# Mutating a nanobody against a Brevundimonas OmpR family regulator

The target was a DNA-binding response regulator of the OmpR family from Brevundimonas.

Target sequence: MENYLAAILTPAGKRRLDLTLTEFRILAHMVRTPLRVFSRSEIMQACFPNQSVLERTIDSHVSHLRRKLDAADAAGLLTNVRGVGYRLEAEV

Starting nanobody, numbered sequentially rather than by an antibody scheme: EVQLQESGGGLVQAGGSLRLSCAASGSTFSRYVMGWYRQAPGKQREVVAVIAHDGSTNYVDSVKGRFTISRDNAKNTVYLQMNSLKPEDTAVYYCNVLQLFLSEGGEWGKGTLVTVSS

Co-folded model of the target and the binder:
């Protein structure tokens, strides 16, 4: 359920981001250290503690979050570092 | 859309405590993820803590266990309880919705200055 509202500042203005709980947890964790590459294992442990979660499940949630960012004119803010993990850029 | 007013800052000795308040008005405060941010002299504004409408929180590692973010949706207010303060916590503290691009974009209040002396 998408009930976690955040904002994203773009050159065209402020946009709303309506996040699921999982997307909020991922984003909230990554905004703490912009530009750091977070492995899938790190995201799993931070966002799904004490759970057996497949890495594919993480990729699905990040894919949904990236699509929301693309729709808010923030393409490129959340990047895949091939073979390593995901990174939140400081700006687009 | 959301108008914010920070208060509660001041001068405190290391090890001390302060409680910051953020009064919000305007649009639907209770729907937004809210955050406290800080900007030390010569540094970029950074997130300190965030809180969702359901009470879910996240903290930067440097304040975890010392700072507590809370909200009162009936009063449209967000709080930051700061305990065990250190000189490196010295900064202007700001409240806002959770937003990306923490630099010069967007509308920020004047903030509230917290100075921690050794």
């Amino acid at each position: 359920m998408e009930n976690y509202l955040a904002a994203i500042l773009t050159p065209a203005g402020k946009r709303r981001l309506d996040l699921t709980l999982t997307e909020f947890r991922i984003l909230a964790h990554m905004v703490r250290t912009p530009l750091r590459v977070f492995s899938r294992s790190e995201i799993m442990q931070a966002c799904f503690p004490n759970q057996s979660v497949l890495e594919r499940t993480i990729d699905s949630h990040v894919s949904h979050l990236r699509r929301k960012l693309d729709a808010a004119d923030a393409a490129g803010l959340l990047t895949n570092v091939r073979g390593v993990g995901y990174r939140l850029e400081a700006e687009v | 859309e959301v108008q914010l007013q920070e208060s509660g800052g001041g001068l405190v000795q290391a090890g001390g405590s302060l409680r910051l308040s953020c009064a919000a008005s305007g649009s639907t405060f209770s729907r937004y993820v809210m955050g406290w941010y800080r900007q030390a002299p010569g540094k970029q504004r950074e997130v300190v803590a965030v809180i969702a409408h359901d009470g879910s929180t996240n903290y930067v590692d440097s304040v975890k266990g010392r700072f507590t973010i809370s909200r009162d949706n009936a009063k449209n207010t967000v709080y930051l309880q700061m305990n065990s303060l250190k000189p490196e916590d010295t900064a202007v503290y700001y409240c806002n919705v959770l937003q990306l691009f923490l630099s010069e974009g967007g509308e920020w209040g004047k903030g509230t200055l917290v100075t921690v002396s050794s």

All structures and binding effects described here came from computation, not experiment.

## Q99->W

Q99, in the binder's CDR3, only grazed the target's A7. With tryptophan there, the nanobody was predicted to bind far worse, and the starting design remained the running best. No reliable complex emerged, so it is only an inference that the indole was too bulky to lie beside this target strand.

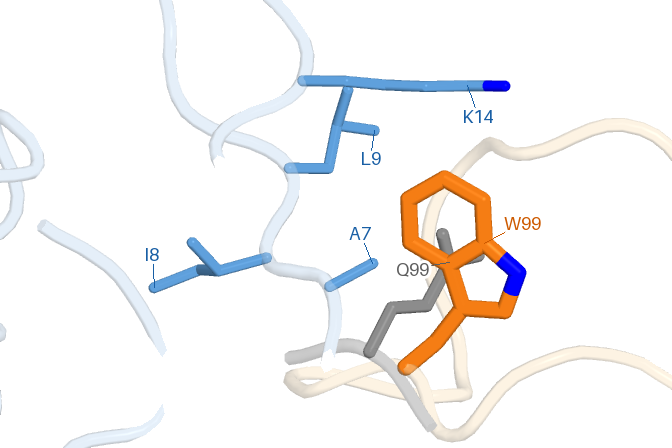
Q99->W near target A7, I8, L9 and K14, with the old side chain gray, the new one orange and target residues blue. Throughout, dashed lines are the polar contacts of just the one model drawn; a bond that most other predictions lack is treated as absent in the text.

## R31->Y

The binder's R31, in CDR1, lay against target L5 and shared a backbone hydrogen bond with it, but also sat near the like-charged target R16. Tyrosine was predicted to be highly damaging and was dropped. The variant had no convincing bound position. Any relief of charge repulsion was apparently outweighed, perhaps because a rigid ring could not follow the arginine's path.

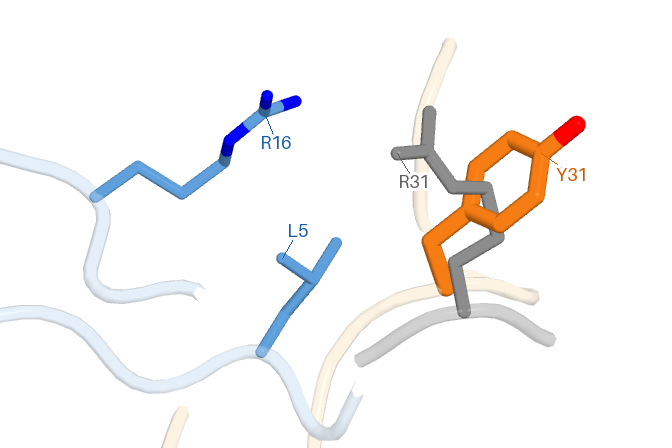
R31->Y with target L5 and R16.

## V33->Y

V33, also in CDR1, nestled among target Y4, L5 and F24 and hydrogen-bonded to the L5 backbone. The tyrosine variant was a much poorer predicted binder and was set aside. It could not be placed with confidence. A compact valine suits a strand pairing hemmed in by aromatic rings, and another ring probably did not fit.

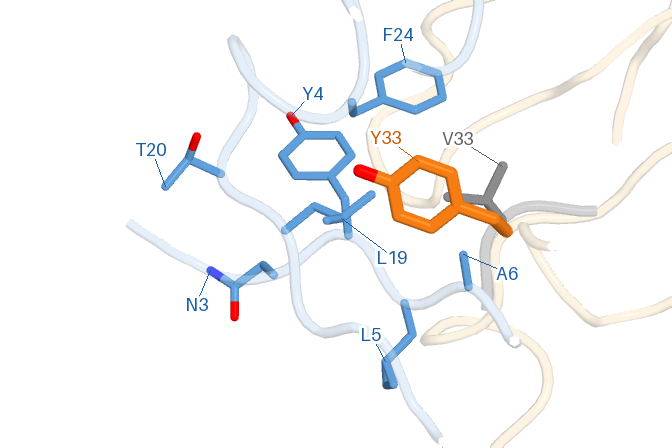
V33->Y laid onto the earlier design's pose, with target residues including Y4, L5 and F24.

## Y32->L, L98->W and F101->Y

In the binder, Y32 rested on target L5, L98 touched A6 and bonded to the A7 backbone, and F101 contacted I8, L9, L77, E91 and V92. Together the mutations were expected to hurt severely, leaving the starting design in place. Without a dependable model of the complex, the loss could not be assigned to any one of them.

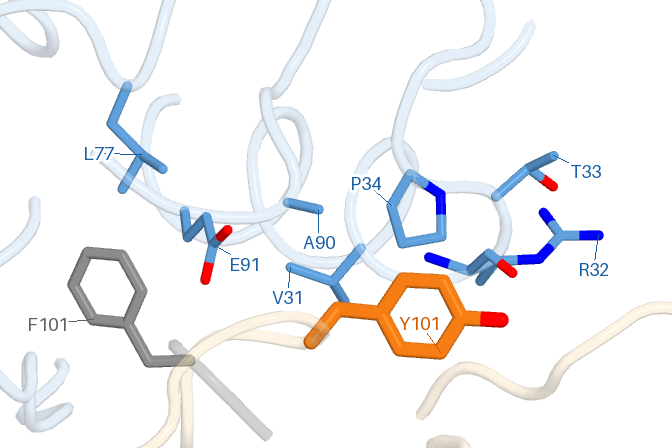
F101->Y laid onto the earlier design's pose, with target residues including L77, A90 and E91.

## Y32->W, L100->I and L102->G

The binder's Y32 touched only target L5. In CDR3, L100 bonded to the target's A7 backbone and leaned on I8 and L27, while L102 made no lasting contact. This variant was expected to be a stronger binder and became the running best, with all three mutations carried forward.

W32 spread across target L5, A6, A7 and R16. I100 kept the leucine's contacts and added L88 and a backbone hydrogen bond to L9, which G102 brushed. A broader ring, a strand-favoring branched residue and a flexible glycine could each have helped CDR1 and CDR3 settle along the target strand, but none was tested alone.

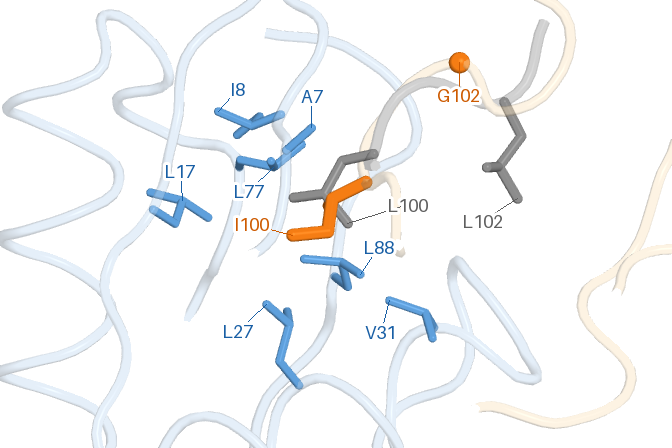
L100->I and L102->G with target residues including A7, I8, L27 and L88.

## Q99->I

The binder's Q99 now lightly touched target A7 and L9. Isoleucine was predicted to bind far worse and was not kept. As with tryptophan, no trustworthy pose was found. Glutamine's slender, polar side chain may matter for the loop's shape, though its sparse contacts did not explain the loss.

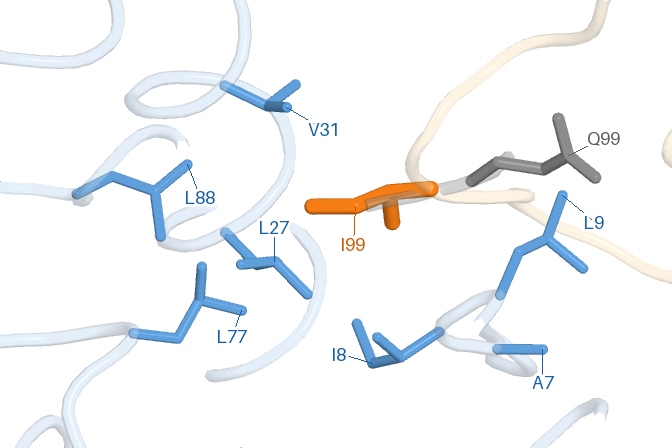
Q99->I with target residues including A7, I8 and L9.

## N58->E

N58, in the binder's CDR2, sat against A28 on a target helix. Glutamate was expected to hurt, so the running best stood. E58 only skimmed target R25, A28 and R32, forming no salt bridge, although binder I100 gained contact with target V31. The longer side chain seemingly gave up a snug fit without finding a partner for its charge.

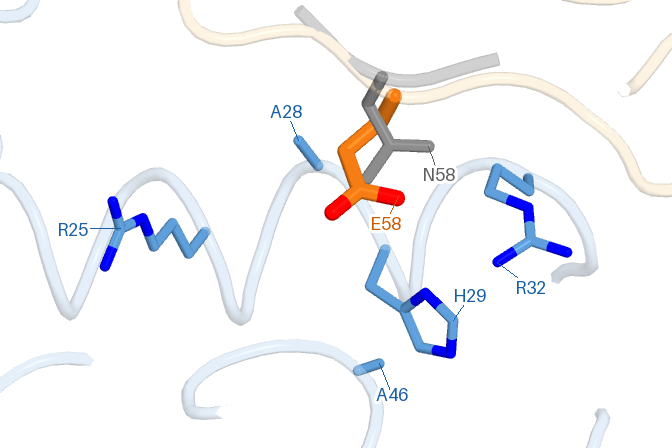
N58->E with target residues including R25, A28 and R32.

## G106->Y

G106, late in the binder's CDR3, had only a glancing contact with target L9. The tyrosine variant was a poorer predicted binder and was discarded. Its ring reached target L9 and K14, but binder I100 lost its backbone hydrogen bond to L9. Replacing glycine may have strained the loop, trading strand pairing for peripheral contact.

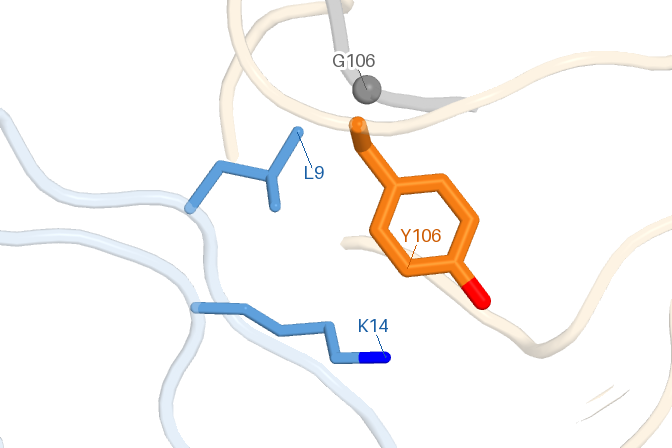
G106->Y with target L9 and K14.

## D54->E

The binder's D54, in CDR2, lay against target Y4 and hydrogen-bonded to it. Lengthening it to glutamate was predicted to be advantageous, and E54 joined the running best. It kept both interactions with Y4, while binder R31 recovered its backbone bond to target L5 and binder I100 reached target L77. The extra methylene plausibly let the carboxylate hold Y4 while the other loops seated more comfortably.

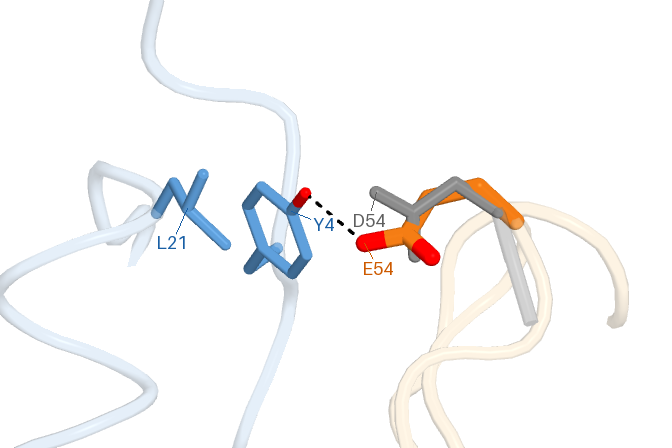
D54->E with target Y4 and L21.

## N58->Y

The binder's N58, still resting on target A28, was next changed to tyrosine. The result was expected to be a weaker binder and was not adopted. Y58 contacted target A28, H29 and R32, hydrogen-bonding to the last two. However, binder R31 lost its backbone bond to target L5 and a salt bridge it had formed with D18, and binder I100 left target L77. A larger residue here probably shifted the nanobody at the expense of more valuable contacts.

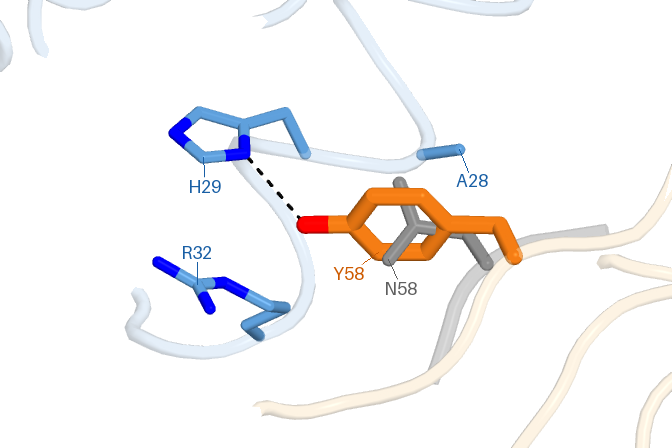
N58->Y with target A28, H29 and R32.

## A52->Y, S56->I and I100->N

In the binder, A52 fitted against target Y4 and F24, and S56 grazed F24. I100 bonded to the target's A7 and L9 backbone and touched I8, L27 and L77. The combination was predicted to be severely damaging and went no further. No credible complex formed. Crowding at position 52 and a polar amide in a hydrophobic patch were both plausible causes, but the mutations were not separated.

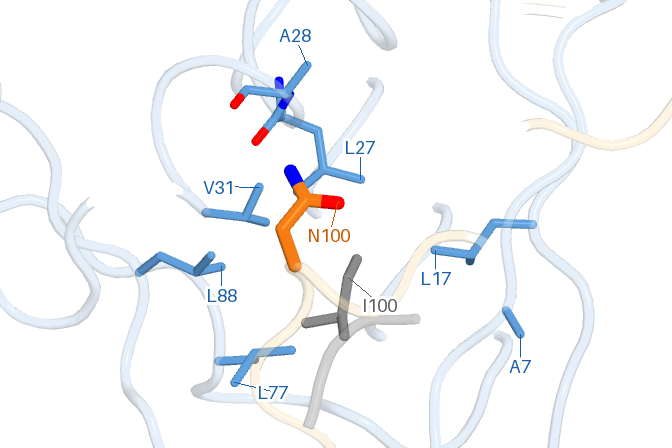
I100->N laid onto the earlier design's pose, with target residues including L27, L77 and L88.

## L98->F

The binder's L98 touched target A6 and bonded to the A7 backbone. Phenylalanine was predicted to be tolerated, with essentially no change, so the running best kept leucine. F98 preserved those interactions and extended to target F24, A28 and V31. Binder F101 gained target L88 and E89, while binder I100 lost L77. There was evidently room for a ring, but the gains and losses seemed to cancel.

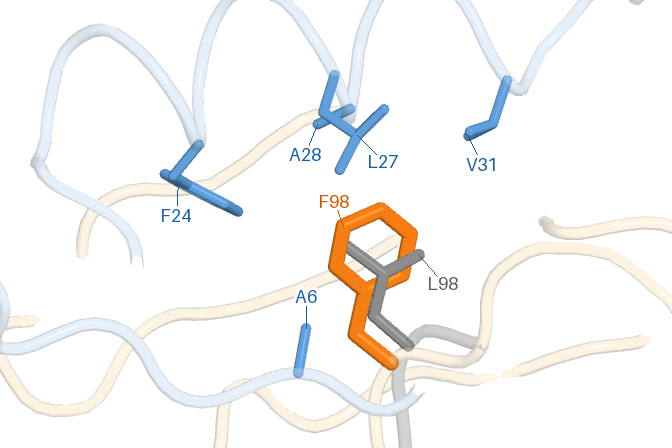
L98->F with target A6, F24, L27, A28 and V31.

## L98->N

The same binder leucine, beside target A6 and A7, was then replaced with asparagine. This was predicted to bind much worse, and L98 stayed. The variant found no reliable binding mode. Since phenylalanine was accepted, the position probably needs a nonpolar side chain, whereas an amide would shed water without gaining a partner.

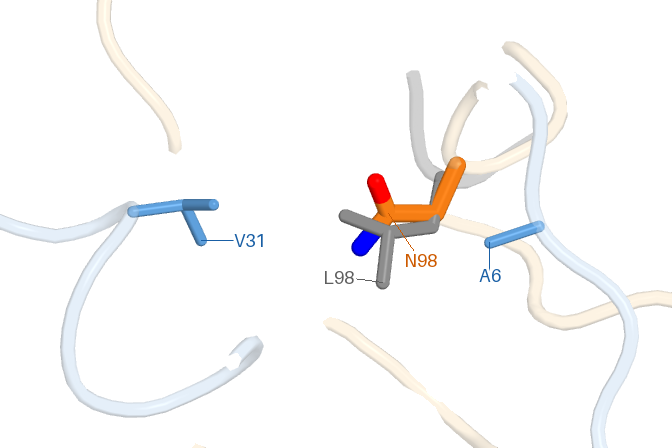
L98->N laid onto the earlier design's pose, with target A6 and V31.

## S56->E

S56, in the binder's CDR2, made only slight contact with target F24. Glutamate gave a poorer predicted binder and was rejected. E56 lay against target F24 and R25 and formed a salt bridge with R25, while binder I100 lost target L77. An exposed ion pair often contributes little, and perhaps this one could not offset a small shift in the pose.

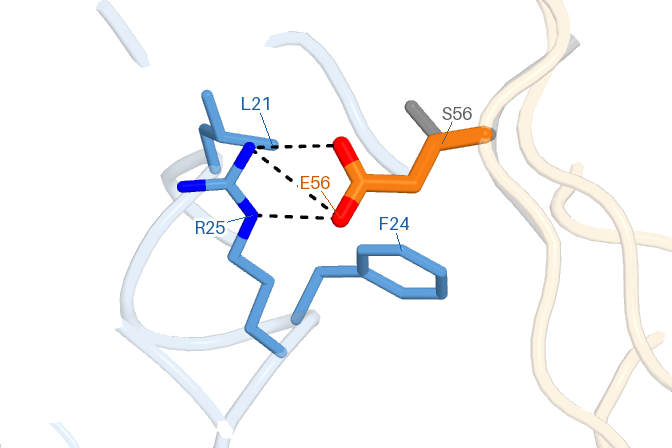
S56->E with target L21, F24 and R25.

## S56->W

Tryptophan was also tried in place of the binder's S56, at the edge of target F24. It was expected to hurt badly, and serine was retained. W56 reached target L21 and R25, but binder E54 no longer rested on target Y4, nor binder N58 on A28. Binder R31 also moved away from target R16. The bulky ring likely pushed CDR2 off its seat, consistent with a preference for a small residue here.

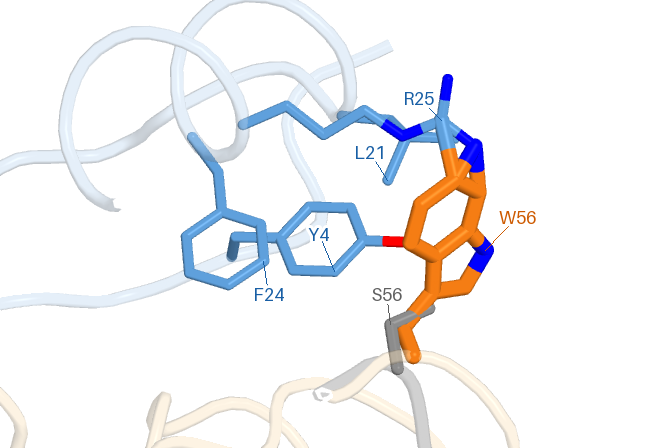
S56->W with target Y4, L21, F24 and R25.

## F101->K

By this stage the binder's F101 only brushed target L9, L77, A90 and E91. The lysine variant was a better predicted binder and became the running best. K101 lay along target E91 and V92 and made a backbone hydrogen bond with E91. Binder S103 gained contact with target T10 and P11 and bonded to the T10 backbone, though binder I100 lost target L77. Lysine may suit this acidic end of the target, but no salt bridge appeared, so the benefit may instead have come from a better-seated CDR3.

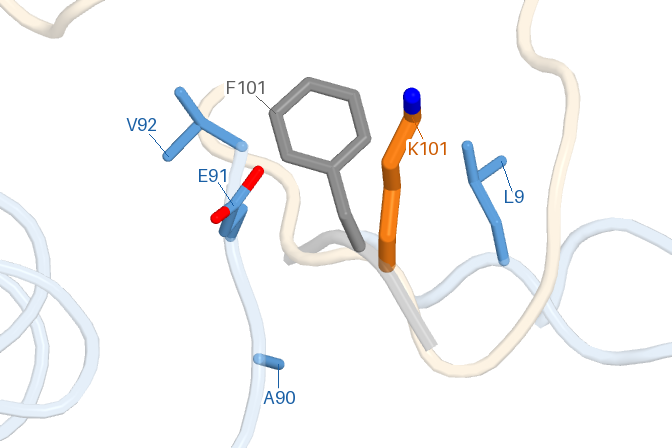
F101->K with target L9, A90, E91 and V92.

## R31->K, S103->Q and G105->L

The binder's R31 held target L5 through side chain and backbone and formed a salt bridge with D18. S103 bonded to the target's L9 and T10 backbone and touched T10 and P11, while G105 skimmed L9. This variant was expected to be a far weaker binder and was not carried forward.

K31 kept only its nonpolar contact with target L5, Q103 lost steady contact altogether, and binder W32 left target R16. New contacts from L105 to target T10 and P11, and from binder V33 to target L5, apparently could not replace the lost polar interactions. No single mutation could be blamed.

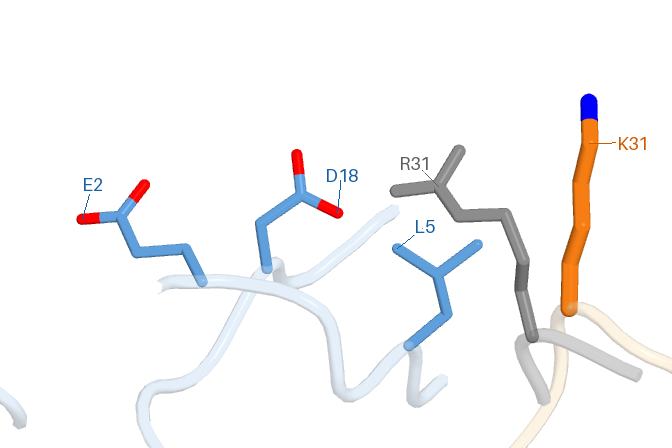
R31->K with target E2, L5 and D18.

## V33->L, V50->Y and G102->A

The binder's V33 touched target Y4 and F24 and bonded to the L5 backbone. V50 also rested on F24, and G102 bonded to the target's L9 backbone. Enlarging all three was predicted to be very damaging, and the running best was unchanged.

Both backbone bonds survived, L33 added contact with target L5, and A102 reached I8 and L77. Y50, however, left target F24 for V31, which binder V47 lost, while binder L98 gained F24 and I100 gained V31. This reshuffling suggested crowding against the helix, though the individual effects remained unresolved.

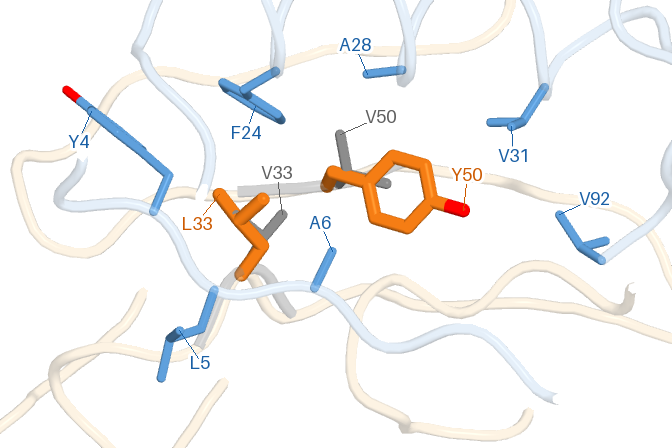
V33->L and V50->Y with target residues including Y4, L5, F24 and V31.

## The final design

The overall best carried Y32->W, D54->E, L100->I, F101->K and L102->G. It was predicted to bind far better than the starting nanobody, with a confidently modelled interface.

Final sequence: EVQLQESGGGLVQAGGSLRLSCAASGSTFSRWVMGWYRQAPGKQREVVAVIAHEGSTNYVDSVKGRFTISRDNAKNTVYLQMNSLKPEDTAVYYCNVLQIKGSEGGEWGKGTLVTVSS

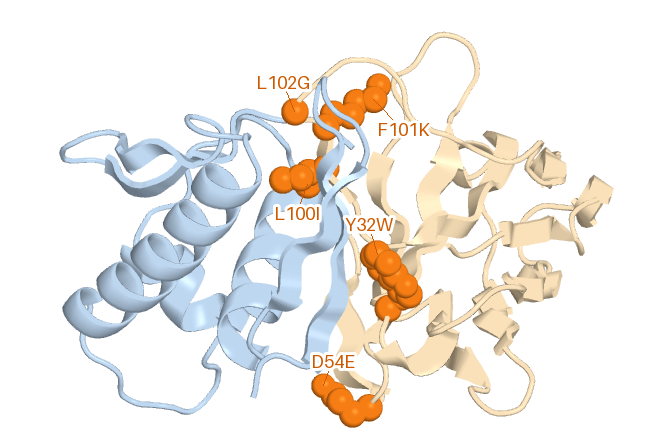
The final complex, with the target pale blue, the binder pale orange and side chains that differ from the start as orange spheres.

## What this target wants from a binder

Above all, the predictions favored backbone pairing along the target's L5 to L9 strand, through binder R31, V33, L98, I100, G102 and S103. Around it, they favored nonpolar side chains: W32 across target L5 to A7, leucine or phenylalanine at binder position 98, and I100 against target I8, L27 and L88. The support for W32, I100 and G102 was joint.

Against target Y4 and F24, the preferred design kept the binder's V33, V50 and A52 small, with E54 hydrogen-bonding to Y4. At the edges, it paired binder R31 with target D18 and binder D61 with target R32, and laid binder K101 along target E91 and V92.

The predictions argued against rings at binder positions 31, 33 and 106, larger residues at 56 and 58, a polar residue at 98, and hydrophobic replacements for Q99. Extra local contacts tended not to pay when they came at the cost of strand pairing or the seating of CDR2.